Student: The target is the alginate biosynthesis transcriptional regulatory protein AlgB from Desulfovibrionaceae, possibly a single domain of it: MAEPVVLVIDDEPQLRSNLRDCFEDYGFTVLTAICAEDALEMLLREKVDACTVDIRLPGMTGNEFIAKASRMRPQLKFVIYTGSWNYEIPGDLANAGVTPEEIFNKPCEDPEIIARTIERLIARGAAAPRH

The starting nanobody, numbered sequentially along its chain, is: QVQLQESGGGLVQPGGSLRLSCAASGSTSGIFMMGWYRQVPGKERELVATILDDGFAMFADSARGRFTISRGNAKNTVYLQMNNLKPEDTAVYYCWSQKPSADPEETWGQGTQVTVSS

Modelled complex:
């Protein structure tokens, strides 16, 4: 059985390492990117099931990333992990299926809750392809 | 069904330039990404460049800075401008397109040979 592949996108090295360790212990294969542009290029080469996305990234924002990546890989799932005050999902991302239940604020004391959310999102998407 | 037709390949000296073209025909509505892969015999196809319908371009490291990609959406045509060509750029270049869907619909061209040799 293939392990879920999760791409962690965050420009903070310790946060990336902490999420990687937690998610690997949870049973995910983890890829990392420090910016959205690199993450988009990775999506062309790698089979990725879900992303954790920091909204504040240098260059392309996390919102811009989600808008493009969701069109590149319509089955790709997203969780937002952000320190931005009062983050609200833009309307165009809400139309793409991103909901408040997939938004987590930094710092998260128990990153395993993020992993459980990713697992649920992937399981729902895996049931979707019918005819 | 989408059909892709490449043109512009050929023999060029090191340091030279070539421009590849790819025209999409058939059921082209909904094409989101178009781009180029290349293949050296005995190796897997590798990404060269791709461009989204809004003009955002992505490149392999080997192409970045030397190649540019553009898209004429009214014609469903993608162009790859290759400058400062090197012998290691010798390959068959394939046009590629993708429509987003639950079952991604990919289409490949027949390929065009690029040979960089003195």
């Amino acid at each position: 059985m293939a392990e879920p592949v999760v791409l962690v996108i965050d420009d903070e090295p310790q946060l990336r390492s902490n999420l990687r360790d937690c998610f690997e212990d949870y049973g995910f294969t983890v890829l990392t990117a420090i910016c959205a542009e690199d993450a988009l290029e990775m999506l062309l080469r790698e089979k990725v099931d879900a992303c954790t996305v920091d909204i504040r990234l240098p260059g392309m924002t996390g919102n811009e990333f989600i808008a493009k990546a969701s069109r590149m890989r319509p089955q790709l799932k997203f969780v937002i992990y952000t320190g931005s005050w009062n983050y609200e999902i833009p309307g165009d991302l809400a139309n793409a299926g991103v909901t408040p239940e997939e938004i987590f604020n930094k710092p998260c004391e128990d990153p395993e809750i993020i992993a459980r959310t990713i697992e649920r999102l992937i399981a729902r998407g895996a049931a979707a392809p019918r005819h | 069904q989408v059909q892709l037709q490449e043109s512009g390949g050929g023999l060029v000296q090191p340091g030279g330039s070539l421009r590849l073209s790819c025209a999409a025909s058939g059921s082209t509505s909904g094409i989101f990404m178009m781009g180029w892969y290349r293949q050296v015999p005995g190796k897997e196809r590798e990404l060269v460049a791709t461009i989204l319908d809004d003009g955002f371009a992505m490149f392999a490291d080997s192409a970045r800075g030397r190649f540019t990609i553009s898209r004429g959406n009214a014609k469903n045509t993608v162009y790859l401008q290759m400058n400062n060509l090197k012998p290691e750029d010798t390959a068959v270049y394939y046009c590629w397109s993708q429509k987003p869907s639950a079952d991604p619909e990919e289409t490949w061209g027949q390929g065009t040979q690029v040979t960089v040799s003195s």

Tutor: Every structure and outcome here is a computed prediction, with no binding measurements behind it.

Student: What does P100Q do in the binder's CDR3?

Tutor: It makes no real difference in silico. P100 only grazes target R71 and P74, whereas glutamine lies against R71 and hydrogen-bonds to it. The extra bond brings no clear gain, so the starting design remains the current lead.

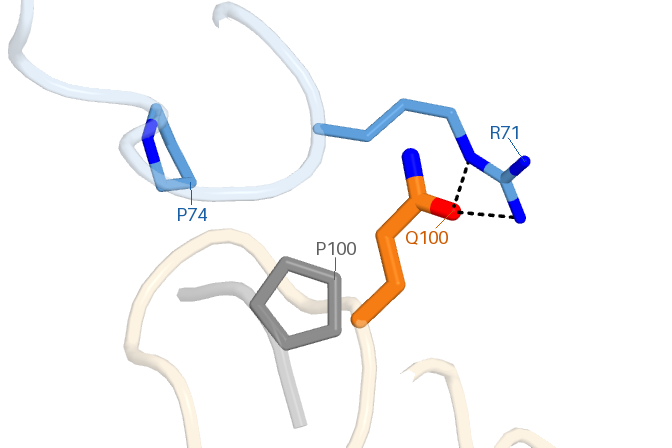
P100Q beside target R71 and P74, with the old side chain in gray, the new one in orange and target residues in blue. The close-ups each come from a single predicted structure, whose polar contacts are dashed; the text counts only contacts that most of the models share.

Student: What about F32W, F56E and P100D together?

Tutor: That variant underperforms by a wide margin and is dropped. In the current lead, F32 in CDR1 rests on target R71 and M72, and F56 in CDR2 covers target L40, M60 and K68. The variant cannot be placed reliably, so its contacts are unknown. Putting a charge on that largely greasy patch may be costly, but the three mutations cannot be separated.

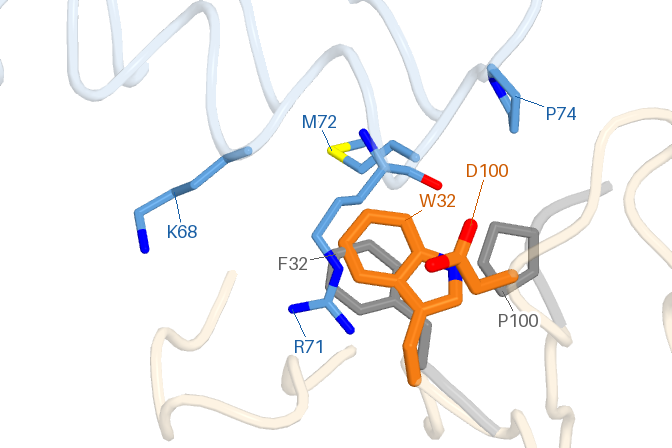
F32W and P100D near target K68, R71, M72 and P74, with the variant overlaid on the earlier design's pose.

Student: How does D53L fare in CDR2?

Tutor: It performs on a par with the current lead. Aspartate forms a salt bridge with target R71, while leucine finds no lasting contact, and binder L52 picks up target M72. Either the bridge is dispensable or the new packing offsets its loss. D53 stays.

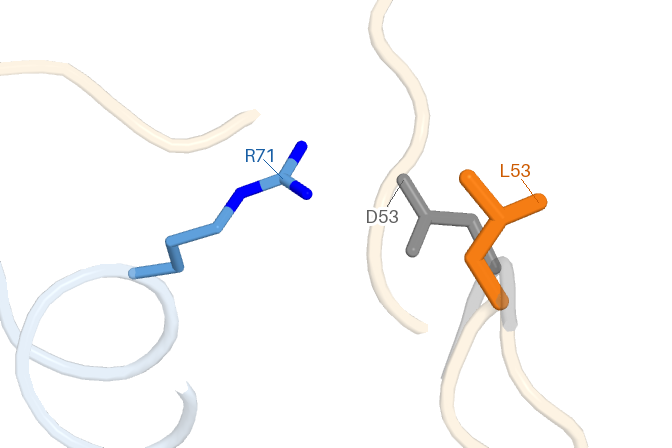
D53L with target R71.

Student: The next step combines D53Y, Q98R and P100K.

Tutor: It underperforms badly in silico, with no trustworthy pose, and is discarded. It removes the bridge to target R71 and puts positive charges at binder positions that skim the target around R71 and R73. Since D53L tolerates losing the bridge, charge repulsion or tyrosine's bulk is a likelier cause, though neither is isolated.

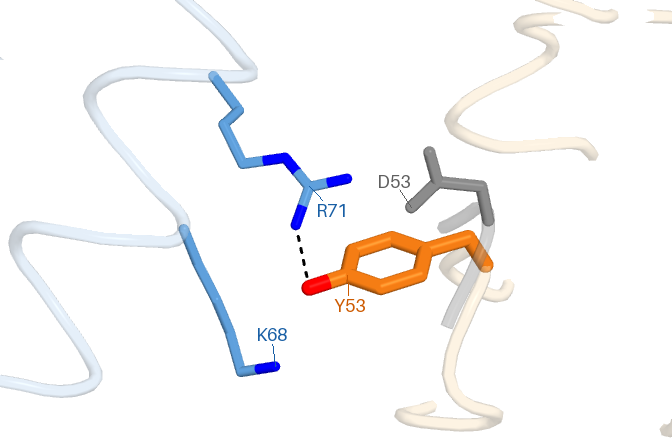
D53Y near target K68 and R71.

Student: And L52F, D53Y and F56H, all in CDR2?

Tutor: The trio underperforms, so the current lead stands. F52 reaches target L40 and M72 as well as leucine's partner, K68. But Y53 only brushes R71, H56 keeps M60 while giving up L40 and K68, and binder F32 loses M72. The gains at 52 may not repay those losses.

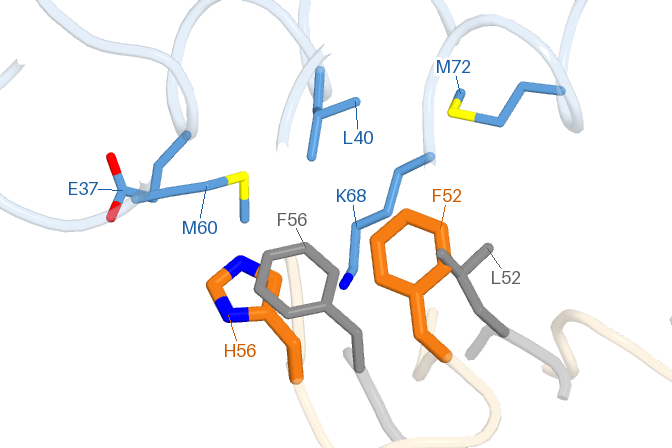
F56H and L52F among target E37, L40, M60, K68 and M72.

Student: What happens with M33I in CDR1?

Tutor: The result is a tie, and M33 is retained. Methionine spans target L44 and M72, whereas the shorter, branched isoleucine hardly reaches L44. The binder shifts: its Q98 gains a hydrogen bond to target R73, while its F56 leaves L40 and its M58 leaves L44. These changes seem to balance.

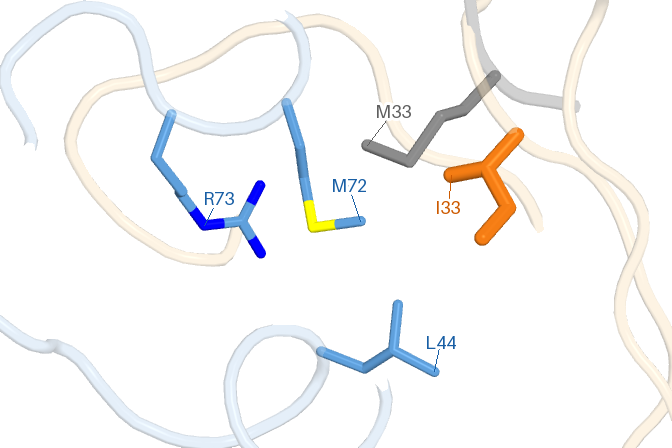
M33I with target L44, M72 and R73.

Student: Does S101L in CDR3 change anything?

Tutor: Performance is essentially unchanged. Serine and leucine both just graze target P74, so the larger hydrophobic group apparently has little to bury itself against. The mutation is not kept.

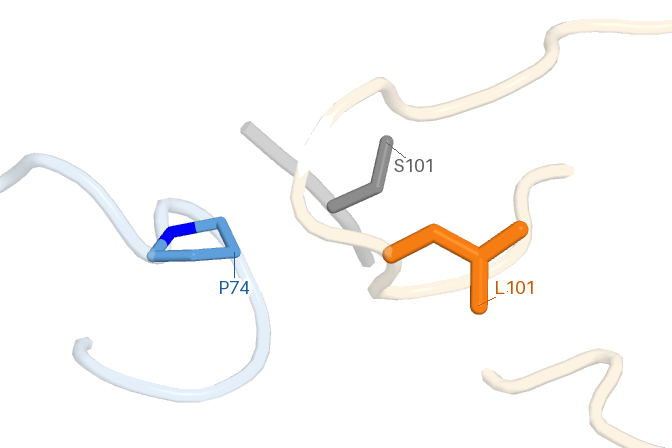
S101L beside target P74.

Student: What comes of M33Y, T50V and L52W?

Tutor: This set underperforms in silico and is set aside. Y33 keeps target L44 and M72 and hydrogen-bonds to R73, V50 has less contact with L44 than threonine does, and W52 trades K68 for L40 and M72. The pose moves, bringing binder W96 onto target L44, Q98 into a hydrogen bond with R73, and D103 into a salt bridge with K47.

However, binder F56 loses L40, M58 loses L44, and framework R64 loses its salt bridge to target E41. The bulky rings may be pushing the binder out of a better fit.

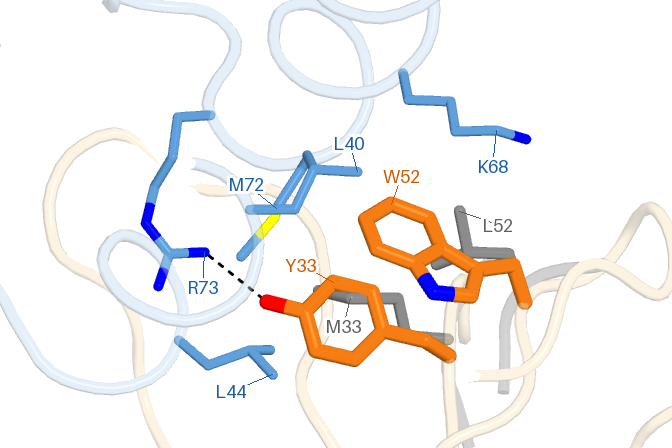
M33Y and L52W among target L40, L44, K68, M72 and R73.

Student: What about F32V, T50V and P100Q?

Tutor: Together they outperform the starting design and become the current lead. V32 keeps target R71 but releases M72, which binder L52 now contacts. V50 sits against target L44 as threonine does, with a methyl replacing the hydroxyl, which plausibly suits a leucine neighbor. Q100 leans on R71. P100Q alone is neutral, suggesting that the valines or the combination matter, but neither valine is tested alone.

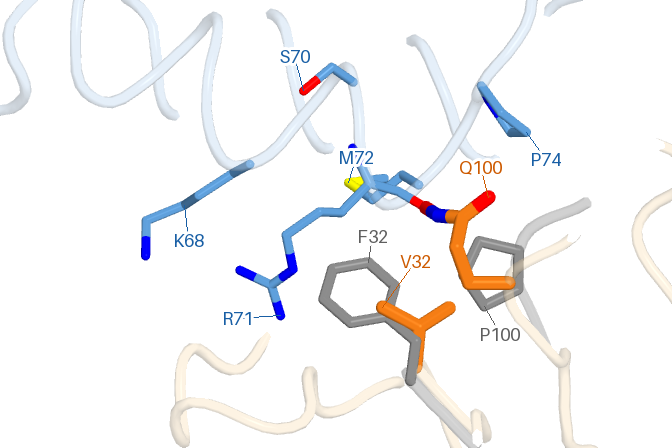
F32V and P100Q near target K68, S70, R71, M72 and P74.

Student: From there, how do L52W, F56L and D103K do?

Tutor: They underperform severely and are not adopted. W52 contacts target K68 and M72, just as leucine does, and position 103 has no stable partner with either charge. The visible loss is at 56, where leucine touches K68 but abandons L40 and M60. That hints at a need for a broad ring, although the other mutations may contribute.

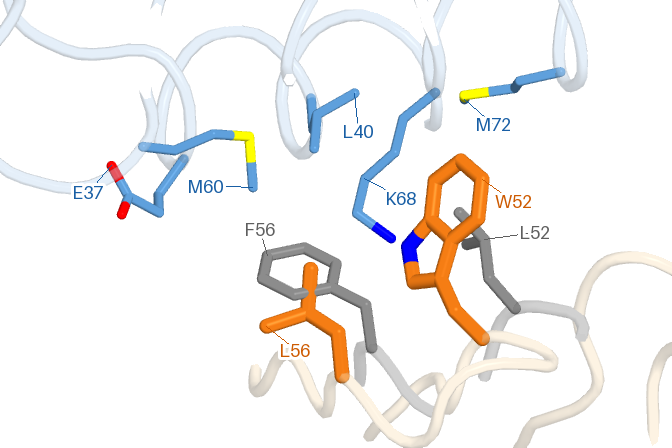
F56L and L52W among target E37, L40, M60, K68 and M72.

Student: And F56Y by itself?

Tutor: Tyrosine outperforms phenylalanine in silico, giving a new current lead. It keeps target L40 and M60 and restores the K68 contact that F56 lacks in the previous lead. The ring probably preserves hydrophobic packing while its polar tip suits the lysine's surroundings, though no hydrogen bond is predicted.

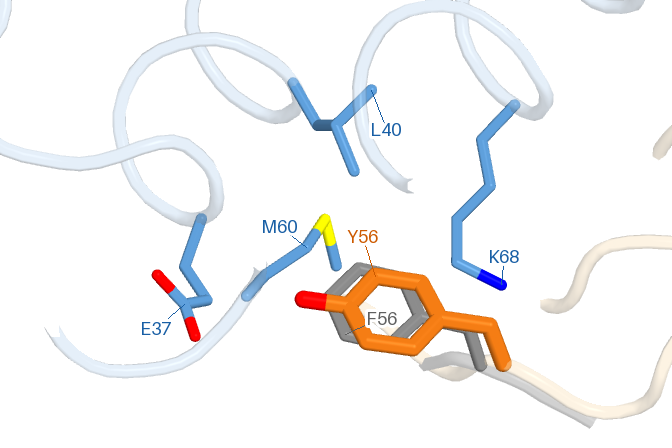
F56Y with target E37, L40, M60 and K68.

Student: What does M33L do?

Tutor: It comes out level, so methionine stays. Leucine holds target M72 but loses L44, while binder Q100 settles against target P74. As with isoleucine, reaching both of methionine's partners appears unnecessary.

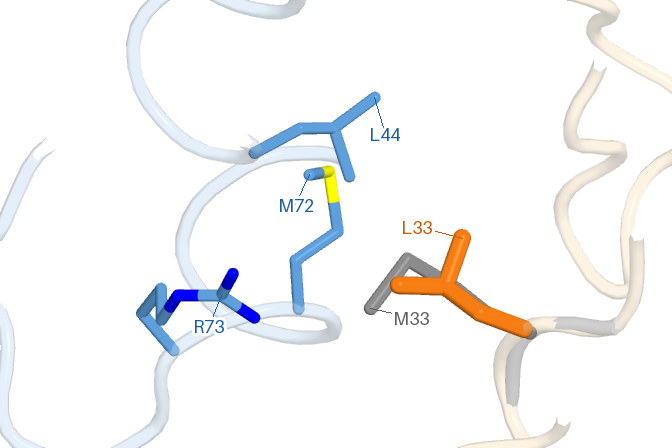
M33L with target L44, M72 and R73.

Student: And L52V?

Tutor: That mutation underperforms, and leucine is kept. L52 lies against target K68 and M72, whereas valine holds neither, presumably because it is too short. Binder Q100 again gains target P74, without making up the loss.

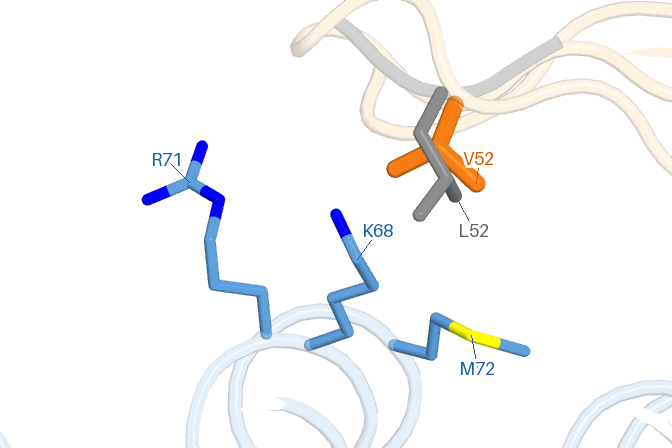
L52V near target K68, R71 and M72.

Student: The next step changes CDR1 with I31L, V32F and M33V.

Tutor: It matches the current lead in silico and is not carried forward. Position 31 makes no consistent contact either way, F32 regains target M72 alongside R71, and V33 loses M72 and only skims L44.

The binder repositions, with its W96 meeting target L44 and its Q98 and Q100 hydrogen-bonding to the backbones of L44 and R71, respectively. Meanwhile binder V50 loses L44, L52 loses M72 and Y56 loses L40. The exchange looks roughly even.

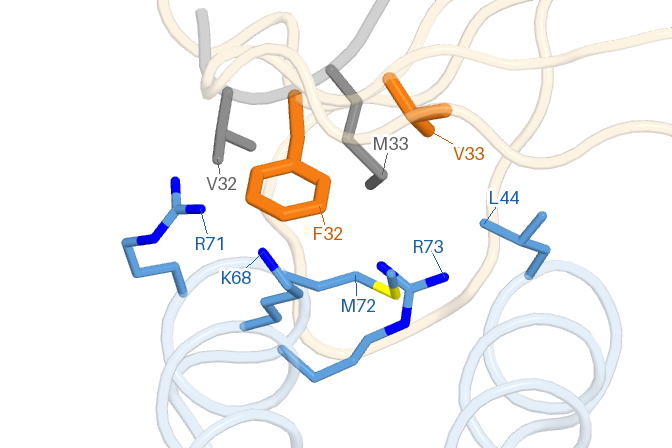
V32F and M33V among target L44, K68, R71, M72 and R73.

Student: What about L52Y, Q98L and E105A?

Tutor: This combination outperforms the current lead and replaces it. Y52 lets go of target M72 but stays against K68 and hydrogen-bonds to its backbone. L98 swaps glutamine's hydrogen bond to target R73 for hydrophobic contact with M72. Position 105 has no persistent partner before or after, and binder M33 loses L44. Tyrosine may anchor CDR2 while leucine takes over M72, but no mutation can be credited individually.

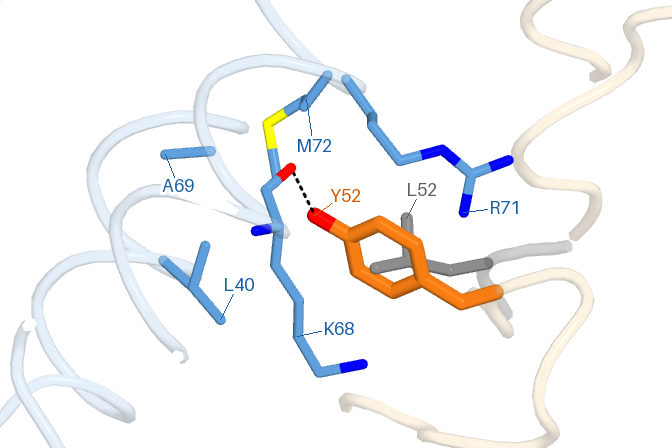
L52Y among target L40, K68, A69, R71 and M72.

Student: Which design is best overall?

Tutor: That last one, carrying F32V, T50V, L52Y, F56Y, Q98L, P100Q and E105A. It far outperforms the start in silico, and its interface is predicted with confidence.

Its sequence is: QVQLQESGGGLVQPGGSLRLSCAASGSTSGIVMMGWYRQVPGKERELVAVIYDDGYAMFADSARGRFTISRGNAKNTVYLQMNNLKPEDTAVYYCWSLKQSADPAETWGQGTQVTVSS

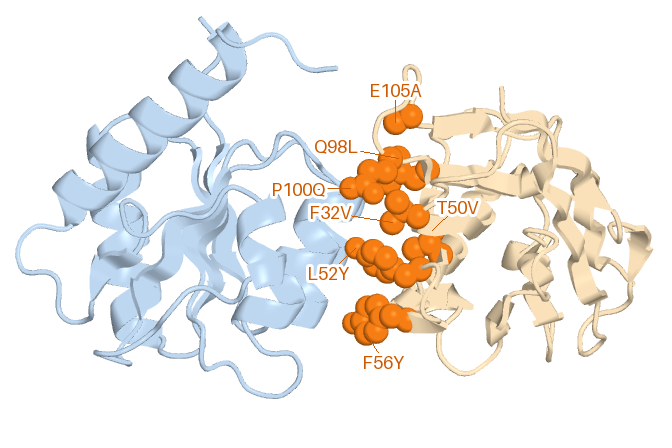
The final complex, with the target in pale blue, the binder in pale orange and side chains that differ from the start as orange spheres.

Student: So what does this target want from a binder?

Tutor: The predictions favor hydrophobic cover for a mostly helical surface, with complementary charges around it. CDR2 carries much of the interface. Position 56 does best with tyrosine across target L40, M60 and K68. Position 52 needs enough reach for K68, and the best design has a tyrosine there that also bonds to the backbone.

Binder L47, V50 and M58 cover target L44, with M58 also meeting L40 and E41. Binder M33 and L98 cover target M72, and V32 rests on R71. Position 33 tolerates isoleucine or leucine. Salt bridges join binder D54 to target K68, R64 to E41 and D53 to R71, although the last can be lost without clear cost.

The predictions argue against shortening 52 to valine. More tentatively, because these occur only in combinations, they disfavor tryptophan at 52, tyrosine at 53, glutamate, histidine or leucine at 56, and added positive charge facing target R71 and R73.